Engineer: What surface of the target does this nanobody cover?

Analyst: A helix face and neighbouring strands and loops of the UPF0102 protein COT25_03000, from the Parcubacteria group. All structures and changes in binding here come from computation, not measurement.

Engineer: Both chains are numbered sequentially, without an antibody scheme.

Target: MKHIQVGNTGERIARKFCIRKGWNILHTNWRAGRGELDIVAQDGATTIFIEVKSRTSDTFGYPEEALTPHKQQSLRKVISAYCAHFRITRFRVDVLCVEIKGRKANVRHLKDVELLPNSR

Starting nanobody: QVQLVESGGGLVQAGGSLRLSCAASGLTLSSIFTGWFRQAPGKEREFVAAIFSDGDTEYADSVKGRFTISRDNSKNTQYLQMNSLKPEDTAVYYCAADTDDDYWSFGLLDYWGQGTQVTVSS

Computed backbone of the complex, before any changes:
Amino acid sequence: MKHIQVGNTGERIARKFCIRKGWNILHTNWRAGRGELDIVAQDGATTIFIEVKSRTSDTFGYPEEALTPHKQQSLRKVISAYCAHFRITRFRVDVLCVEIKGRKANVRHLKDVELLPNSR
Amino acid sequence: QVQLVESGGGLVQAGGSLRLSCAASGLTLSSIFTGWFRQAPGKEREFVAAIFSDGDTEYADSVKGRFTISRDNSKNTQYLQMNSLKPEDTAVYYCAADTDDDYWSFGLLDYWGQGTQVTVSS
């Protein structure tokens, strides 16, 4: 079965972005229960949990950058599991939005996104 | 050590032509992305043209039909043929390369040349 090229390409570009930032990539696609962390990176003493969003369309406006309440809840649970397992005390959550048009990729970095425990 | 060296810039009258060259060492241009970008005074650096390892090309809308990118693999050199030049083409032109051969992202390009000035007089 062929993979959808956009998803794999988006994750590869996001990892390159992290490396260019000087971050150390600790894990990719780390799972606990029903949740998954796309990229876990480290910048000094801070662990960065990175959600990658990618798409190929150039529709009006940028791709939706906000995380849905359901996704936020899922991320909070898997982040808690990761932090307990690896004894992480300082972290933030970032979103990398990768938009692909033709063979050009644009990356938008949403730093330090707040996760709210509010089921909407 | 990776080096990209542009040449071929200069002063030319509107309607004229120039050919820019970008010679590479430490990289094999036939196996990676490479392209041209330009920066006019007071403006941000912008995409001009690209050629990929498979020979596919892309051009900015503003230069389509006037500029042609090509690559000579035996000389490890890429070229930008610029025809029908306009004053708005005046800029410093940069050669760039990236080890990803499928896609390019402006903020993620690994290698840049020093730039060559192109000035188009009216």

The first variant puts threonine in place of Tyr103 and tyrosine in place of Leu108, both in CDR3. What happens?

Analyst: Tyr103 rests against target Thr9, Ile100 and Arg103, and Leu108 against target Lys16, Phe17 and Arg20. The result is a large predicted loss. No reliable binding arrangement emerges, and neither substitution can be singled out.

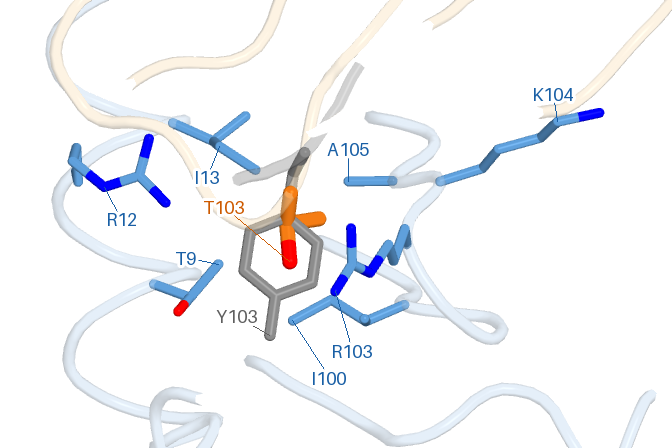
Threonine in place of Tyr103 near target Thr9, Ile100 and Arg103, with old side chains gray, new ones orange and the target blue. Dashes in these pictures mark polar contacts in a single prediction; some don't hold up in repeat predictions, and the text doesn't count them.

Engineer: And glutamine in place of Trp104, with phenylalanine in place of Leu108?

Analyst: Trp104 lies against target Lys104 and pairs backbones with target Arg103 and Ala105, while Leu108 covers the helix. This is expected to be a much weaker binder. Its placement is uncertain, perhaps because two anchors change together.

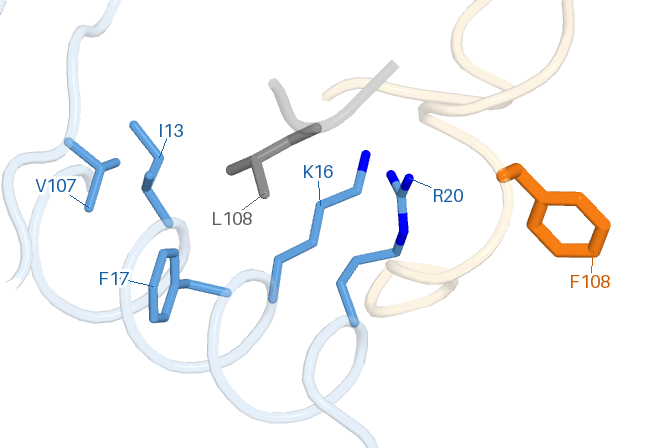
Phenylalanine in place of Leu108, overlaid on the earlier pose, near target Lys16, Phe17 and Arg20.

Engineer: Lysine in place of Tyr103, alone?

Analyst: That removes the ring beside target Thr9, Ile100 and Arg103, and is predicted to destabilize the complex greatly. No dependable pose remains. Positive charge probably sits badly near target Arg12 and Arg103.

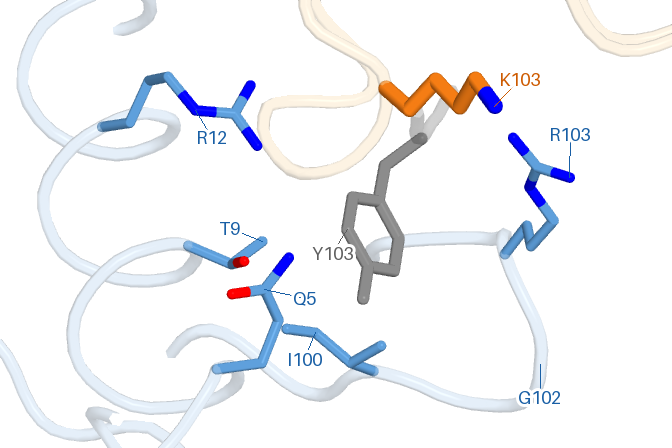
Lysine in place of Tyr103, overlaid on the earlier pose, near target Thr9, Arg12 and Arg103.

Engineer: Glutamate in place of Asp102, with isoleucine in place of Gly107?

Analyst: Asp102 makes a backbone hydrogen bond to target Arg103, and Gly107 just grazes target Arg20. The pair gives a predicted gain and becomes the baseline. Glu102 keeps that bond and reaches target Arg12 for a salt bridge, while Ile107 meets target Phe17 and Val107. Longer reach, added nonpolar contact or both could explain it.

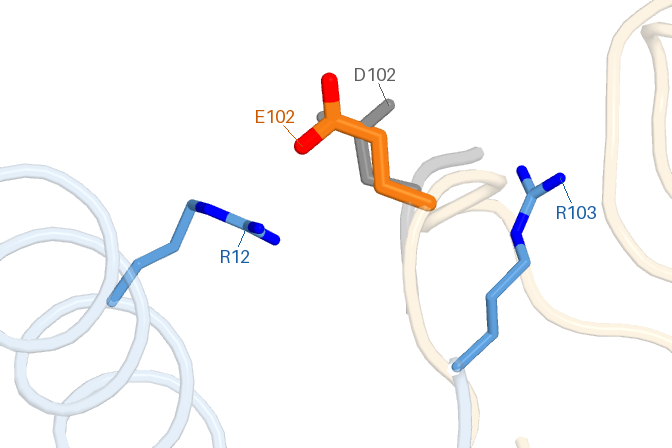
Glutamate in place of Asp102, with target Arg12 and Arg103.

Engineer: Serine in place of Asp54 in CDR2, with glutamate in place of Asp100?

Analyst: These aspartates form salt bridges with target Arg103 and Arg12, respectively. The variant is expected to be a weaker binder. Both bridges disappear, as do backbone bonds from binder Asp101 and Glu102 to target Arg103. Keeping the charge at position 100 apparently does not preserve the geometry.

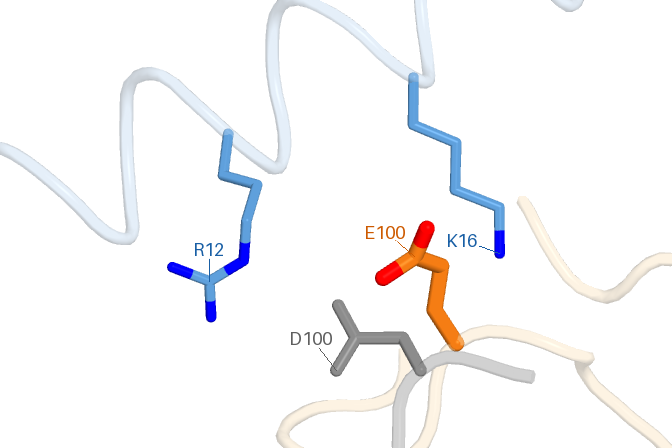
Glutamate in place of Asp100, with target Arg12 and Lys16.

Engineer: What about glycine in place of Leu109?

Analyst: Leu109 hydrogen-bonds to target Arg20 through its backbone. The predicted loss is large, with no trustworthy docking. Glycine has the same backbone groups, so its flexibility may be unsettling the loop.

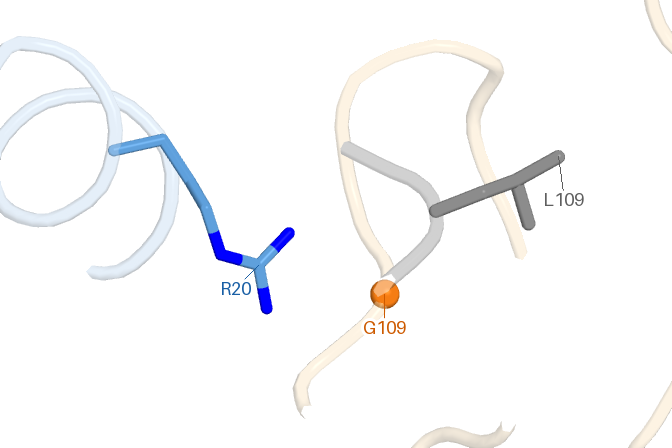
Glycine in place of Leu109, with target Arg20.

Engineer: Tyrosine in place of Phe52, with glutamate in place of Asp98?

Analyst: Phe52 leans on target Arg103, and Asp98 forms a salt bridge with target Lys16. The change is predicted to destabilize the complex. Both contacts survive, but binder Glu58 and Glu102 lose hydrogen bonds to target Arg103, suggesting the larger side chains shift their neighbours.

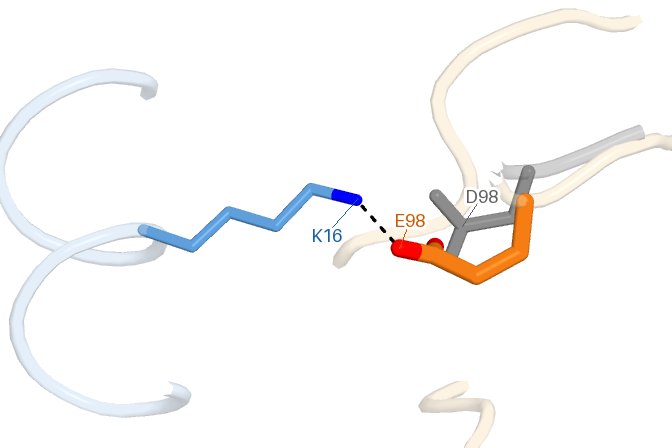
Glutamate in place of Asp98, with target Lys16.

Engineer: Glutamine in place of Leu108, with glutamate in place of Asp110?

Analyst: Leu108 covers target Lys16, Phe17 and Arg20, and Asp110 forms a salt bridge with that arginine. Together they bring a predicted loss. Gln108 gains a hydrogen bond to the backbone of target Ile13, but its packing against Arg20 goes, as does the bridge. The new bond seems insufficient compensation.

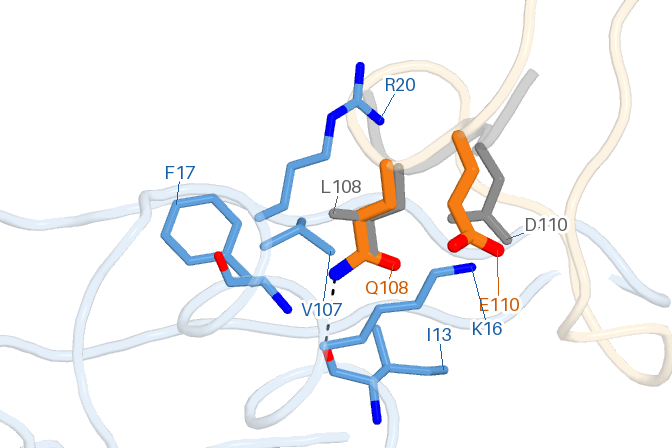
Glutamine in place of Leu108 and glutamate in place of Asp110, with target Ile13, Lys16, Phe17 and Arg20.

Engineer: Arginine in place of Tyr103?

Analyst: The tyrosine still touches target Thr9, Ile100 and Arg103. This variant is expected to be a far weaker binder. It finds no convincing position, and as with lysine, repulsion from the target's arginines is plausible.

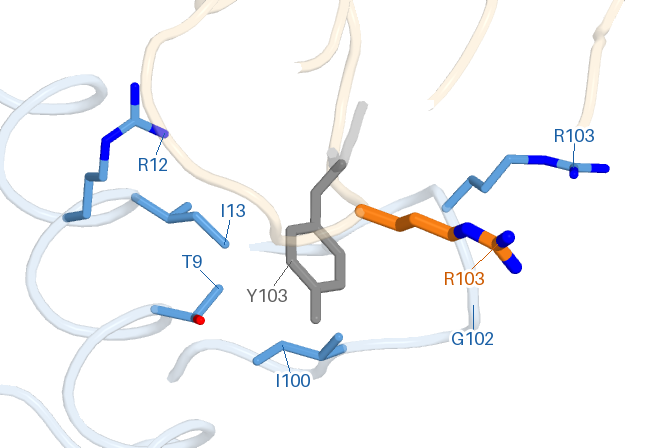
Arginine in place of Tyr103, near target Thr9, Arg12 and Arg103.

Engineer: Valine in place of Tyr103?

Analyst: Starting from those same tyrosine contacts, this is predicted to stabilize the complex, and it becomes the baseline. Val103 nestles among target Ile4, Thr9, Ile13, Arg103 and Ala105. Binder Glu102 gains contact with target Ile4 and a hydrogen bond to Thr9, and binder Leu108 reaches target Ile13. A compact nonpolar group probably lets the loop sit closer. Threonine has a similar shape, but is polar and came with another substitution.

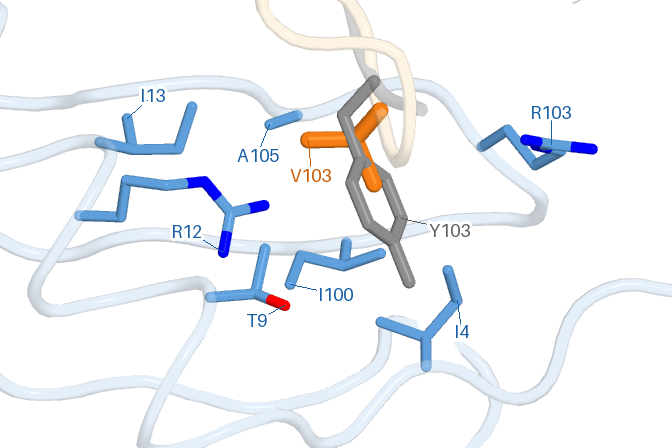
Valine in place of Tyr103, with target Ile4, Thr9, Ile13, Arg103 and Ala105.

Engineer: Glycine in place of Asp56, with aspartate in place of Glu102?

Analyst: Asp56 forms a salt bridge with target Arg103, and Glu102 touches target Lys2, Ile4, Thr9, Arg12 and Arg103. There is a large predicted loss. Gly56 makes no lasting contact. Asp102 forms salt bridges with target Lys2 and Arg12 but loses Ile4 and Thr9. Either substitution could be responsible.

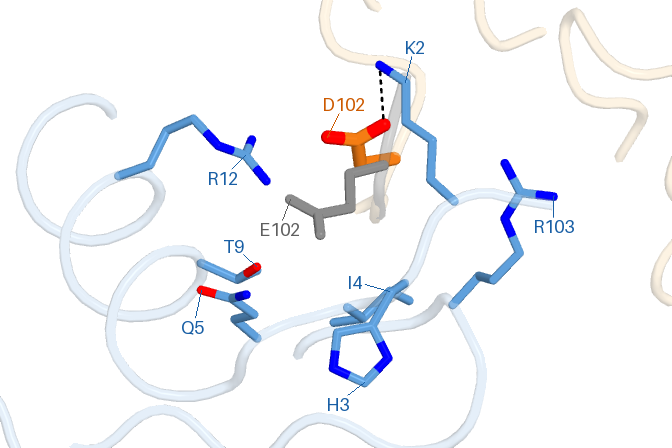
Aspartate in place of Glu102, with target Lys2, Ile4, Thr9 and Arg12.

Engineer: Leucine in place of Trp104, with asparagine in place of Ser105?

Analyst: Trp104 pairs with the target strand, and Ser105 touches target Ala105 and hydrogen-bonds to its backbone. The pair is predicted to destabilize the complex severely. The binding mode becomes uncertain, possibly because these side chains support the backbone pairing.

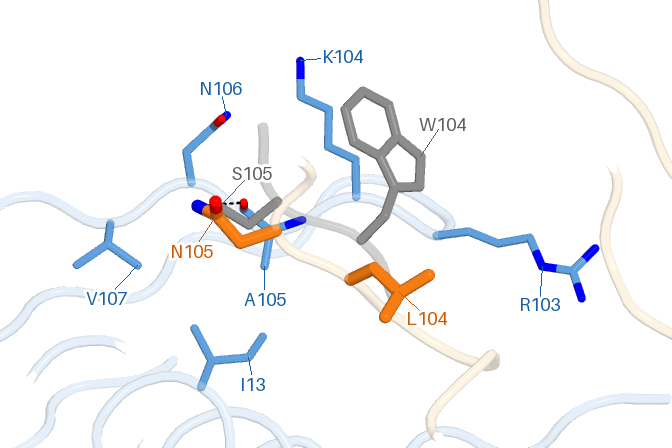
Leucine in place of Trp104 and asparagine in place of Ser105, near target Arg103, Lys104 and Ala105.

Engineer: Glutamate in place of Asp100, with glutamine in place of Leu108?

Analyst: Asp100 pairs with target Arg12, and Leu108 spans target Ile13, Lys16, Phe17 and Arg20. A much weaker binder is expected, without a credible pose. Each substitution appeared in an earlier predicted loss, but neither is isolated.

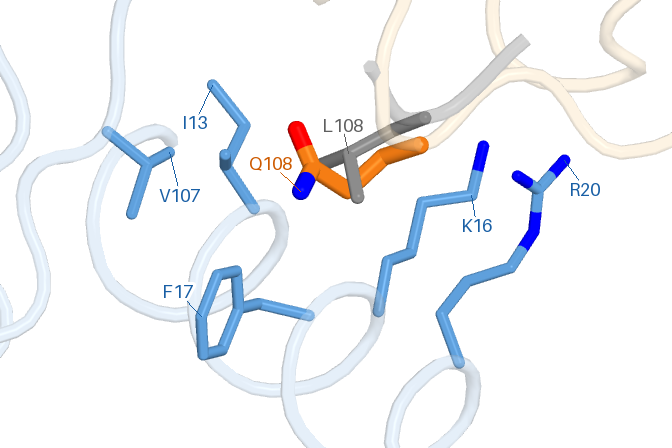
Glutamine in place of Leu108, near target Ile13, Lys16, Phe17 and Arg20.

Engineer: Aspartate in place of Ser105?

Analyst: Ser105 hydrogen-bonds to the backbone of target Ala105. This substitution alone causes a large predicted loss. Asp105 still touches the alanine but loses the bond, probably because a carboxylate cannot donate a hydrogen as serine can. Binder Glu102 also leaves target Ile4, and binder Ile107 leaves target Phe17.

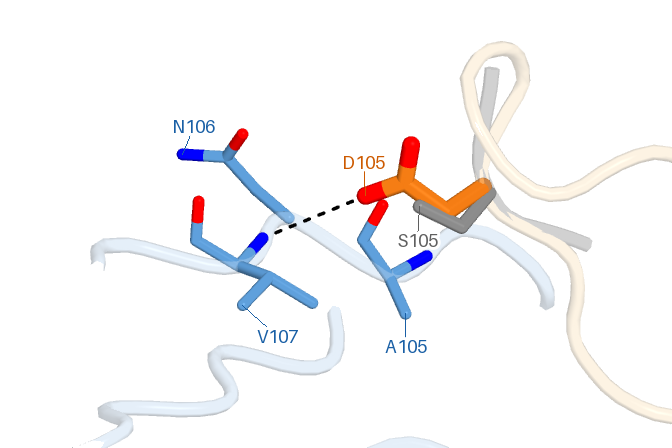
Aspartate in place of Ser105, with target Ala105, Asn106 and Val107.

Engineer: Tyrosine in place of Asp54?

Analyst: Asp54 has its salt bridge with target Arg103. The substitution is predicted to destabilize the complex sharply. Tyr54 lies against target Lys2 instead. Binder Glu102 gains a bridge to that lysine but loses target Ile4, and binder Val103 loses target Ala105. As with serine here, the missing charge likely matters.

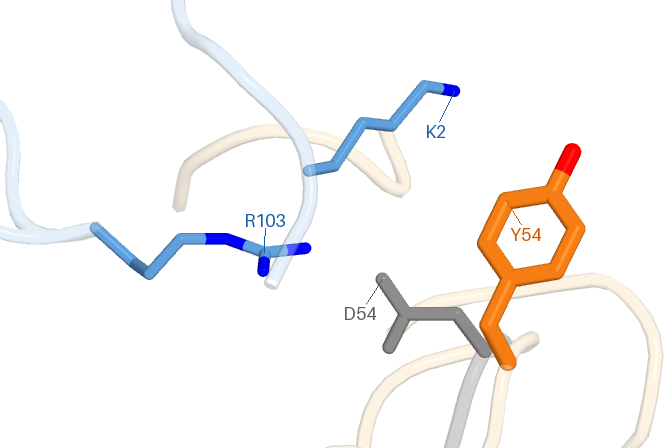
Tyrosine in place of Asp54, with target Lys2 and Arg103.

Engineer: Serine in place of Asp101, with phenylalanine in place of Leu108?

Analyst: Their backbones hydrogen-bond to target Arg103 and Lys16, respectively, and Leu108 covers the helix. This is expected to be a weaker binder. Ser101 keeps its bond, while Phe108 keeps the packing but loses its bond. Binder Asp110 loses a bridge to target Lys16, and binder Glu102 leaves target Ile4. The ring may displace the loop, though the removed charge could also matter.

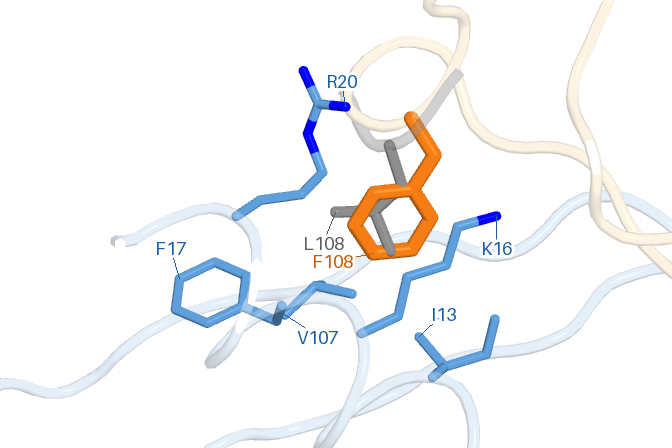
Phenylalanine in place of Leu108, with target Ile13, Lys16, Phe17 and Arg20.

Engineer: Serine in place of Thr99, with isoleucine in place of Leu109?

Analyst: Thr99 has no persistent target contact, and Leu109 has its backbone bond to target Arg20. A predicted gain makes this the baseline. Ile109 keeps the bond and Ser99 only brushes target Lys16, so the contacts do not explain the improvement.

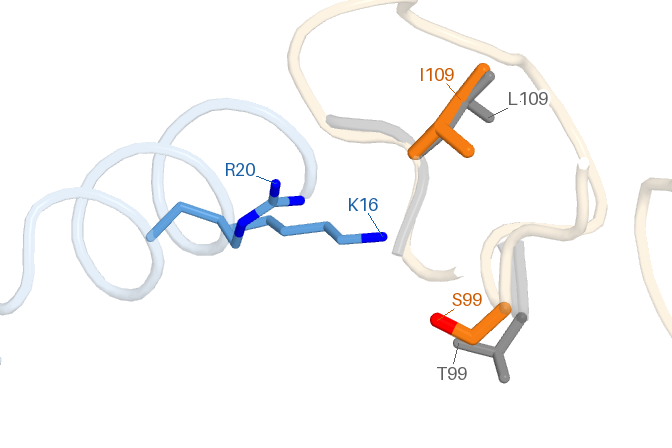
Isoleucine in place of Leu109 and serine in place of Thr99, with target Lys16 and Arg20.

Engineer: Glutamate in place of Asp56, with isoleucine in place of Leu108?

Analyst: Asp56 pairs with target Arg103, and Leu108 covers the helix, with backbone bonds to target Lys16 and Arg20. The predicted loss is large. Glu56 keeps the salt bridge, but binder Glu58 stops resting against target Arg103. Ile108 loses both bonds and the Arg20 packing. Branching near the backbone may fit poorly, though both substitutions could contribute.

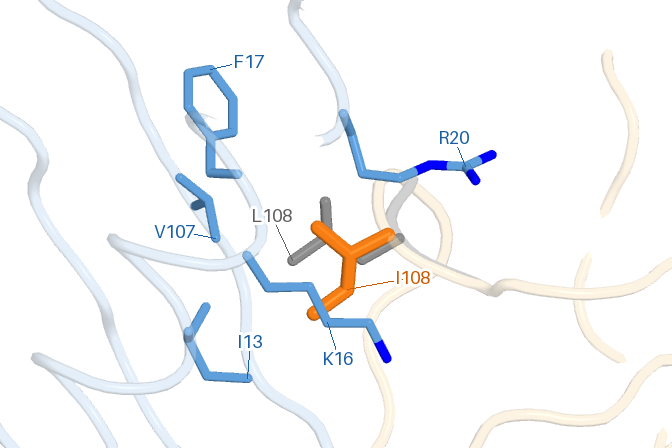
Isoleucine in place of Leu108, with target Ile13, Lys16, Phe17 and Arg20.

Engineer: Which design comes out best overall?

Analyst: The one carrying Ser99, Glu102, Val103, Ile107 and Ile109. It has a confidently modelled interface and is expected to be a much stronger binder than the start.

Its sequence: QVQLVESGGGLVQAGGSLRLSCAASGLTLSSIFTGWFRQAPGKEREFVAAIFSDGDTEYADSVKGRFTISRDNSKNTQYLQMNSLKPEDTAVYYCAADSDDEVWSFILIDYWGQGTQVTVSS

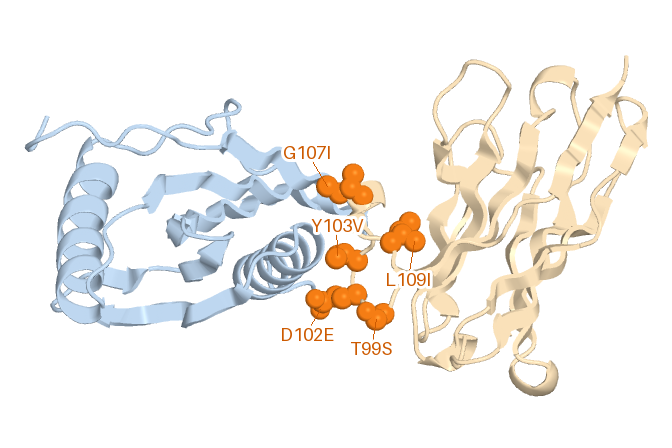
The whole final complex, with the target pale blue, the binder pale orange and the changed side chains as orange spheres.

Engineer: So what does this target want from a binder?

Analyst: The predictions favor acidic side chains facing its basic ones: binder Asp54 and Asp56 at target Arg103, Asp100 and Glu102 at target Arg12, and Asp98 and Asp110 at target Lys16. Nonpolar contact comes from a compact valine at binder position 103, with Ile107 and Leu108 against target Phe17. Binder Trp104 and Ser105 hold the target strand, and Ile109 holds target Arg20 through its backbone.

In the binder, the predictions argue against positive charge at 103, aspartate at 105, glycine at 109 and removing the charge at 54. Every variant replacing Leu108 or Trp104, or lengthening Asp56, Asp98, Asp100 or Asp110, is also a predicted loss, though each of those substitutions came paired with another.